# What makes an antibody fit nuclear transport factor 2? A worked series of variants

Target, nuclear transport factor 2 from *Periophthalmus magnuspinnatus*: MFSQKQHQEEAQQVGSQFVRYYYNLFDTDRQQLQNLYTPESLLYWHGEVCRGSTQISSGITNLPFNKIVHVITTDDHQLTPQNYILSMVIGQLQMDSNRPVNFHETFLLKKESQSWMLINQAFRFTS

Starting design, an antibody Fv with heavy (H:) and light (L:) variable domains: VH: QVQLLESGAVLARPGTSVKISCKASGFTFTYGVTHWVKQRPGQGLEWIGGNIEAFGATMYDPKFQGRVTITADTSTSTVFMELSSLRSEDTAVYYCARDGKSDLAYWGQGTLVTVSS VL: DIQMTQSPSSLSASVGDRVTITCKASQDVYNYLSWYQQKPEKAPKSLIYYAKNLADGVPSRFSGSGSGTDYTLTISSLQPEDFATYYCLQDRYFPYTFGGGTKVEIK

A model of the two together, with the target as the first chain:
Amino acid sequence: MFSQKQHQEEAQQVGSQFVRYYYNLFDTDRQQLQNLYTPESLLYWHGEVCRGSTQISSGITNLPFNKIVHVITTDDHQLTPQNYILSMVIGQLQMDSNRPVNFHETFLLKKESQSWMLINQAFRFTS
Amino acid sequence: QVQLLESGAVLARPGTSVKISCKASGFTFTYGVTHWVKQRPGQGLEWIGGNIEAFGATMYDPKFQGRVTITADTSTSTVFMELSSLRSEDTAVYYCARDGKSDLAYWGQGTLVTVSS
Amino acid sequence: DIQMTQSPSSLSASVGDRVTITCKASQDVYNYLSWYQQKPEKAPKSLIYYAKNLADGVPSRFSGSGSGTDYTLTISSLQPEDFATYYCLQDRYFPYTFGGGTKVEIK
């Protein structure tokens, strides 16, 4: 039995690499994130919904800051029964020169052909 | 586990282009980034750029923007770097490197590109 | 671009010596700081990632420390195979940037 443990460890590795590159791109050139999304992708930003790559990319690009830094405190990743990767991130972010604030973000990744696509995403500041 | 094999050394004339390859083997081409790093003779390491296949994105150091093109063929687990308008200062070893637990965890053997008139 | 200032640029040491190499970033890199070893005509080899974690197969005489902008690689007891050039790398922000390197030579 090639183990469920081995597949979960791979999902943890892939998920961790994904969130590192996601935030690196977000913090350096967030316009390049557009290709992660599909027409069916959903981003919940504090309960407000963006759907599809165009609306999601526009929302991210138009966020009201010039400089942002994400720092991951904890990330958890698991393989779902449908072979998606469910990722959860807790961390701090700093927009411009403002005080750092805590955030939570969740990602659901689906492998389509040779690429992982971000199909569900939810973000919230936390106190 | 992951082994990276680069294409062979190139002798090129100024003004021409070179395309070098980096093939991953011994493991399924995984989610991550393949980077290219330049090292001129007797000099340090310089990051050129990276192909972020999962996002359909390629990042370049601005110093190389416009002359370097990094592409990938996931069906063959191969990443390519093409450098155009070659000059003498492009004489260097070009490494590919791939992420693992950390960025640039696995390295190819290097490809020597020599540009001479 | 984040500038990485590595010191010293070279040092001479004997087998058994404790060696310390430092790397200073022009801004906080939040422990996204890696260390690499390169022997002549060989590819670099990963030693330390995320400031303090040993890469697979790296002897325990290697250690990383630091935070913020100041980071250190330590070799607690230098061995003959440790004579090489060492590089730091910040891997938090694109473009990634290397330090200038530290050549460790036999005395």

## The site

Nuclear transport factor 2 carries the small GTPase Ran into the nucleus. The surface of interest joins target helices, which supply Phe18, Arg20, Tyr21, Asn24, Leu25 and Asp27, to strands that supply Val69, His70, Val71 and Trp116. It is therefore greasy and aromatic in places, charged in others.

The starting antibody meets it with both chains. H:Phe55 lies among apolar and aromatic target residues, H:Asp103 and L:Asp91 pair with the target's Arg20, and L:Arg92 pairs with the target's Asp27. Residues are numbered sequentially along each chain, not by an antibody scheme.

Every statement about binding here rests on a computed estimate of the interface, and the structures are modelled too; nothing has been measured. Each variant is compared with the working design, the best one so far.

## H:Gly100Ile

Q: Does H:Gly100Ile impair binding of this antibody to the target?

A: Yes, binding is predicted to be impaired, and the working design stays as it is. Gly100 sits in CDR-H3, where it only grazes the target's Gln13 and Gln17. The model finds no dependable placement for isoleucine there. A likely reason is bulk: glycine has no side chain, and this spot may have little room for one.

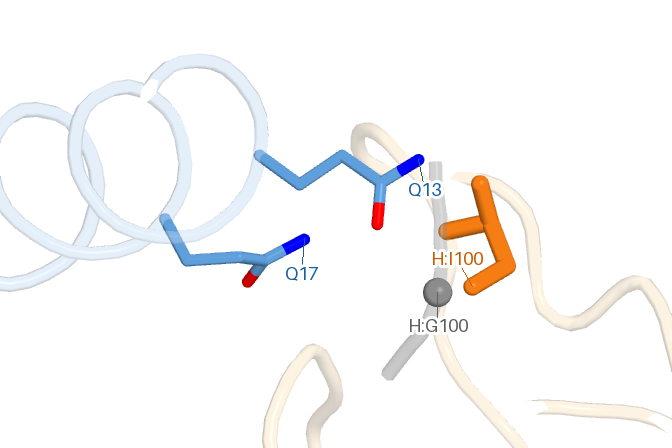
H:Gly100Ile near target residues Gln13 and Gln17, with the old side chain in gray, the new one in orange and the target's residues in blue. Dashes in these pictures mark polar contacts in a single prediction; a bond that most other predictions lack is treated as absent in the text.

## H:Phe55Pro with H:Gly100Ser

Q: What happens to binding of the target when the antibody carries H:Phe55Pro and H:Gly100Ser?

A: Binding probably deteriorates, so neither replacement is kept. Phe55, in CDR-H2, lies against the target's Phe18, Tyr21, Tyr22, Leu25 and Leu36, while H:Gly100 makes only slight contact. Neither new residue is placed with confidence. Proline has no aromatic ring to cover that greasy patch, which may explain part of the loss, but the pair cannot be separated here.

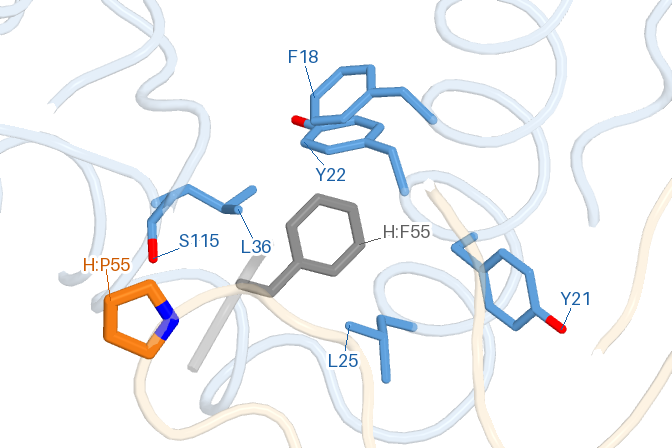
H:Phe55Pro, laid onto the earlier design's pose, near target residues Phe18, Tyr21, Tyr22, Leu25, Leu36 and Ser115.

## L:Tyr96Gly

Q: Could you please describe how the L:Tyr96Gly variant fares against the target compared with the working design?

A: It is predicted to fare far worse, and the working design is unchanged. Tyr96, in CDR-L3, hydrogen-bonds to the target's Asn24. Glycine has no side chain with which to replace that bond or the tyrosine's ring, and this is the probable cause. As the only replacement in the variant, it carries the whole predicted loss.

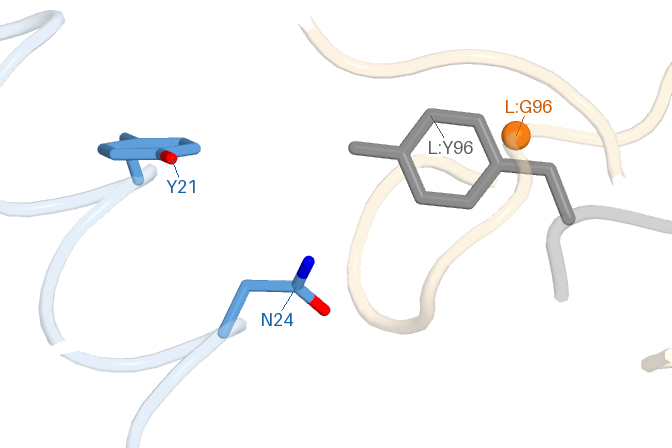
L:Tyr96Gly near target residues Tyr21 and Asn24.

## H:Val33Thr with L:Tyr93Arg

Q: Does the variant with H:Val33Thr and L:Tyr93Arg outperform the working design at binding?

A: No, it is predicted to underperform by a wide margin, and it is set aside. Val33, in CDR-H1, packs against the target's Tyr21. Tyr93, in CDR-L3, has light contact with the target's Asn24, Thr28 and Val69. The model is unsure where either new side chain goes. Both replacements swap apolar or aromatic surface for something more polar, a plausible reason, though their shares remain unknown.

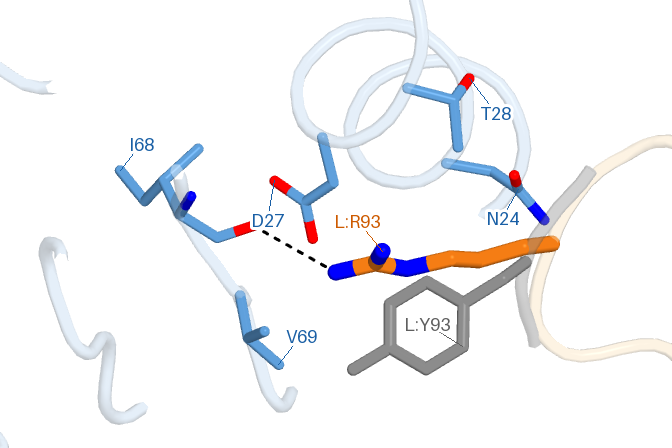
L:Tyr93Arg near target residues Asn24, Asp27, Thr28, Ile68 and Val69.

## L:Tyr32Thr with L:Phe94Trp

Q: I'm curious, and would appreciate your insight, about whether L:Tyr32Thr and L:Phe94Trp together leave the target bound more firmly than the working design does.

A: No, less firmly, by prediction; the working design stands. Tyr32, in CDR-L1, rests on the target's Arg20, and Phe94, in CDR-L3, packs against the target's Tyr21, Asn24 and Leu25. Neither threonine nor tryptophan gets a reliable position. Threonine lacks the ring that covered Arg20, and tryptophan is bulkier than phenylalanine; either change could matter.

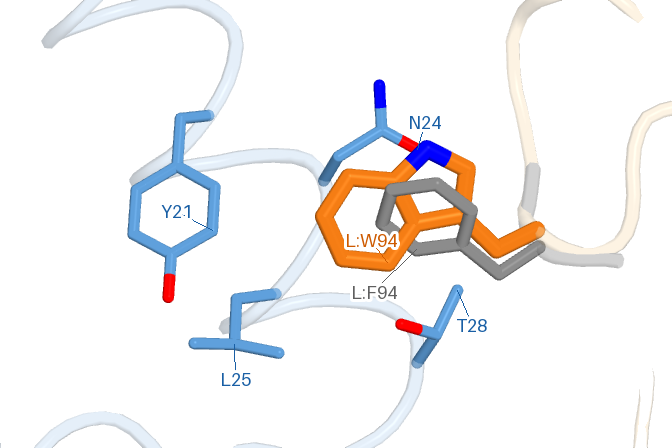
L:Phe94Trp near target residues Tyr21, Asn24, Leu25 and Thr28.

## H:Ile52Leu

Q: Does H:Ile52Leu impair binding of this antibody to the target?

A: No, it is predicted to improve binding greatly, and it is carried forward. In CDR-H2, leucine packs against the target's Tyr21 just as isoleucine did. The change shows up elsewhere: H:Phe29 now packs against the target's Glu10, Gln13 and Glu9, while H:Tyr31 loses Trp116 and H:Phe55 loses Tyr21. Leucine's different branching may let the loops settle differently, but the contacts do not fully account for so large a gain.

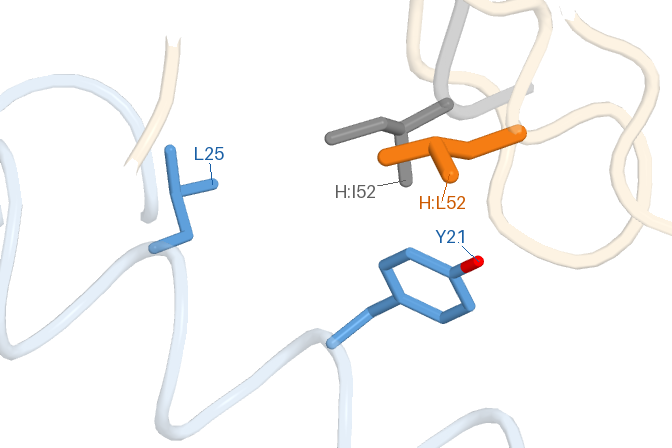
H:Ile52Leu near target residues Tyr21 and Leu25.

## H:Asp99Glu with L:Phe94Leu

Q: What happens to binding of the target when the antibody carries H:Asp99Glu and L:Phe94Leu?

A: Binding probably deteriorates sharply, and the working design remains in place. In CDR-H3, Asp99 merely brushes the target's Arg20, whereas glutamate forms a salt bridge with it. In CDR-L3, leucine keeps phenylalanine's packing and backbone hydrogen bond to the target's Thr28 but loses Tyr21, Asn24 and Leu25. H:Phe29 also gives up its three contacts. Perhaps the lost packing outweighs the new charge pair; the variant cannot say which replacement is responsible.

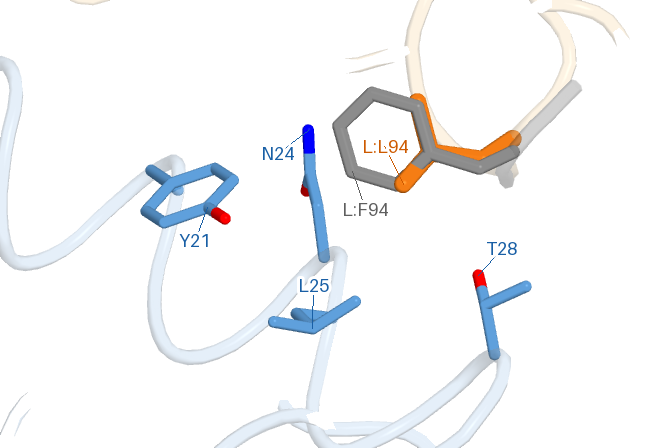
L:Phe94Leu near target residues Tyr21, Asn24, Leu25 and Thr28.

## H:Phe55Leu with L:Arg92Phe

Q: Could you please describe how the variant with H:Phe55Leu and L:Arg92Phe fares against the target compared with the working design?

A: It is expected to fare far worse, and it is not adopted. H:Phe55 packs against the target's Val14, Phe18, Leu36 and Trp116. L:Arg92 forms a salt bridge with the target's Asp27 and hydrogen bonds to Asn24 and the backbone of His70. Neither new residue has a trustworthy placement. Phenylalanine carries no charge to pair with Asp27, a likely contributor, but the leucine may share the blame.

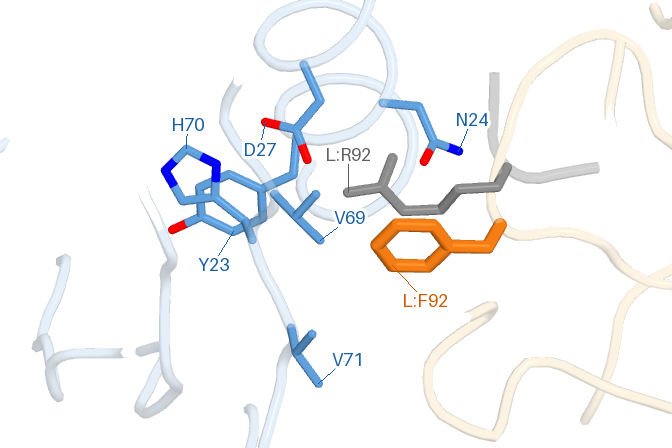
L:Arg92Phe near target residues Tyr23, Asn24, Asp27, Val69, His70 and Val71.

## H:Phe29Tyr with L:Phe94Leu

Q: Does the variant with H:Phe29Tyr and L:Phe94Leu outperform the working design at binding?

A: Yes, it is predicted to outperform, and both replacements are carried forward. Tyr29, in CDR-H1, keeps phenylalanine's contacts with the target's Glu9, Glu10 and Gln13. Leu94 holds on to Leu25 and Thr28 but gives up Tyr21 and Asn24. Elsewhere, H:Tyr31 and H:Asp99 gain hydrogen bonds to the target's Gln17, and H:Ala54 reaches Val14, although H:Met59 loses Leu25 and Gln32. Those gains may tip the balance. Leucine at L:94 also appears in a losing variant, so its value seems to depend on its company.

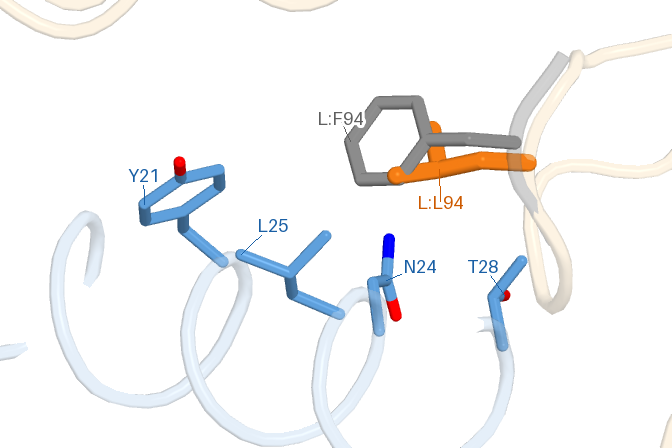
L:Phe94Leu near target residues Tyr21, Asn24, Leu25 and Thr28.

## H:Leu52Arg with H:Gly100Ala

Q: I'm curious, and would appreciate your insight, about whether H:Leu52Arg and H:Gly100Ala together leave the target bound more firmly than the working design does.

A: No, far less firmly, according to the prediction, and the working design holds. H:Leu52 packs against the target's Tyr21, while H:Gly100 has no lasting contact. Neither arginine nor alanine can be placed securely. Putting a charged side chain where an apolar one packs is a probable fault, though alanine's part is not isolated.

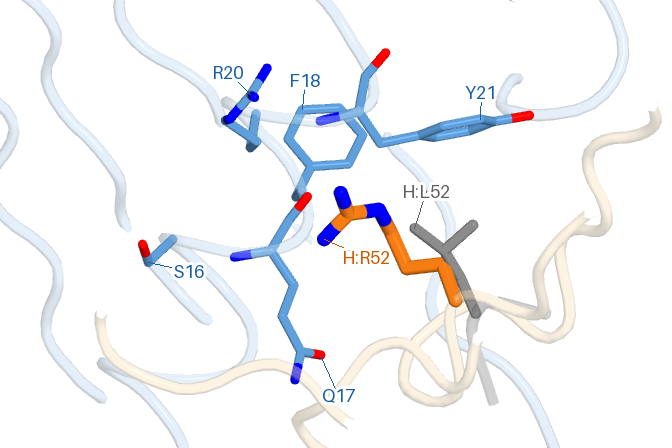
H:Leu52Arg, laid onto the earlier design's pose, near target residues Ser16, Gln17, Phe18, Arg20 and Tyr21.

## H:Ala57Leu with H:Asp99Glu

Q: Does the pairing of H:Ala57Leu and H:Asp99Glu impair binding of this antibody to the target?

A: No, it is predicted to improve binding, and the pair joins the working design. In CDR-H2, Ala57 touches the target's Tyr21; the larger leucine packs against Leu25 instead. In CDR-H3, Asp99 bonds to Gln17, while glutamate forms a salt bridge with Arg20 and also engages Tyr21. H:Asp103 loses its own salt bridge with Arg20, and L:Tyr32 loses its packing there. The added apolar and charged contacts plausibly outweigh these losses, with credit shared between the two.

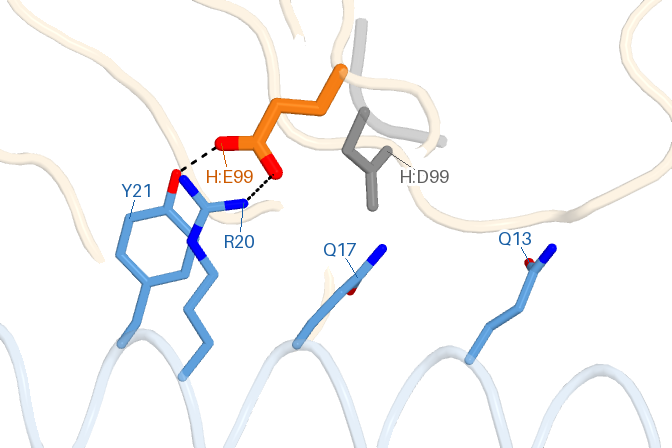
H:Asp99Glu near target residues Gln13, Gln17, Arg20 and Tyr21.

## H:Tyr31Asn with H:Gly32Asn

Q: What happens to binding of the target when the antibody carries H:Tyr31Asn and H:Gly32Asn?

A: Binding probably deteriorates severely, so the working design is kept. In CDR-H1, Tyr31 packs against the target's Glu10 and Trp116 and hydrogen-bonds to Lys111; asparagine there just skims Gln17. Gly32 has slight contact with Gln17, and its replacement has none that lasts. Losing the tyrosine's ring is a likely cause, though the two replacements are not tested apart. A new backbone hydrogen bond from H:Glu53 to the target's Ser115 does not rescue the variant.

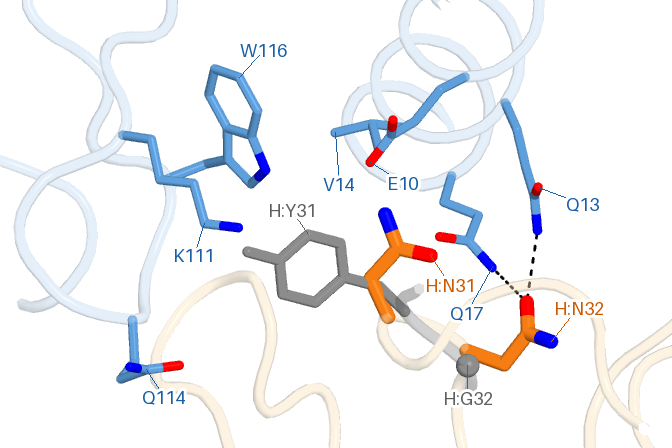
H:Tyr31Asn and H:Gly32Asn near target residues Glu10, Gln13, Val14, Gln17, Lys111, Gln114 and Trp116.

## H:Phe55Tyr

Q: Could you please describe how the H:Phe55Tyr variant fares against the target compared with the working design?

A: It is predicted to fare far worse, and phenylalanine stays. Tyrosine still packs against the target's Val14, Phe18 and Trp116, and it gains hydrogen bonds to Gln17 and to the backbone of Val14 and Phe18. Yet it loses Leu36 and Leu109, and H:Leu57 loses Leu25. The added polar group probably suits this apolar pocket poorly. More hydrogen bonds do not guarantee a better prediction.

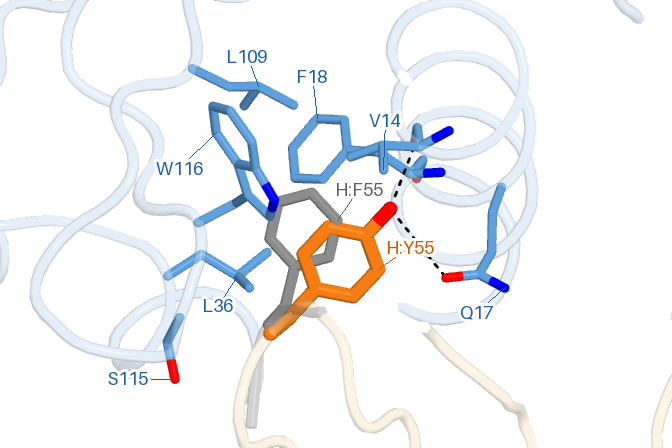
H:Phe55Tyr near target residues Val14, Gln17, Phe18, Leu36, Leu109, Ser115 and Trp116.

## H:Leu52Arg with L:Tyr93Asn

Q: Does the variant with H:Leu52Arg and L:Tyr93Asn outperform the working design at binding?

A: No, it is predicted to underperform badly, and the working design is unchanged. H:Leu52 now packs against both Gln17 and Tyr21 of the target, and L:Tyr93 lightly touches Asp27, Thr28 and Val69. Neither new side chain finds a convincing position. Charge replacing apolar packing at H:52 again offers a plausible reason, but losing the L:93 ring may contribute.

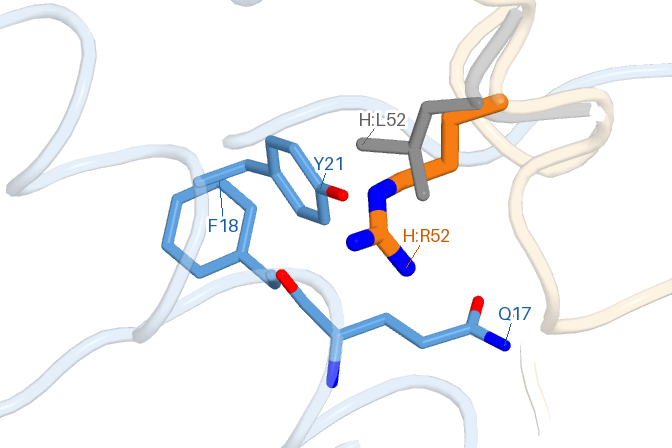
H:Leu52Arg, laid onto the earlier design's pose, near target residues Gln17, Phe18 and Tyr21.

## The best design

The overall best carries H:Ile52Leu, H:Phe29Tyr, L:Phe94Leu, H:Ala57Leu and H:Asp99Glu, and is predicted to bind far better than the start. Whether it truly binds is unknown.

Final design: VH: QVQLLESGAVLARPGTSVKISCKASGFTYTYGVTHWVKQRPGQGLEWIGGNLEAFGLTMYDPKFQGRVTITADTSTSTVFMELSSLRSEDTAVYYCAREGKSDLAYWGQGTLVTVSS VL: DIQMTQSPSSLSASVGDRVTITCKASQDVYNYLSWYQQKPEKAPKSLIYYAKNLADGVPSRFSGSGSGTDYTLTISSLQPEDFATYYCLQDRYLPYTFGGGTKVEIK

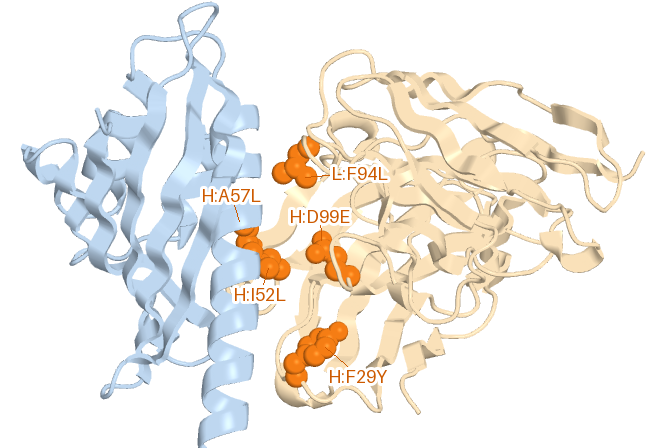
The whole final complex, with the target in pale blue, the binder in pale orange and the side chains that differ from the start as orange spheres.

## What this target wants from a binder

The predictions favor an apolar, aromatic side chain at H:55, set among the target's Val14, Phe18, Leu36, Leu109 and Trp116. Tyrosine alone costs a great deal there; proline and leucine also lose, but in company. At H:52, leucine beats isoleucine by itself, and arginine loses with two different partners. Valine at H:33 and tyrosine at H:31 look worth keeping, on less separated evidence.

Charge should match charge. Acidic side chains at H:99 and L:91 suit the target's Arg20, and arginine at L:92 suits Asp27. Glutamate at H:99 wins in one pairing and loses in another, as does leucine at L:94, so both depend on context.

The predictions also favor keeping tyrosine at L:96, where glycine alone is very costly, and glycine at H:100, where isoleucine alone does harm. What they advise against is polar or charged groups in the apolar patches, lost aromatic rings, and bulk where glycine sits.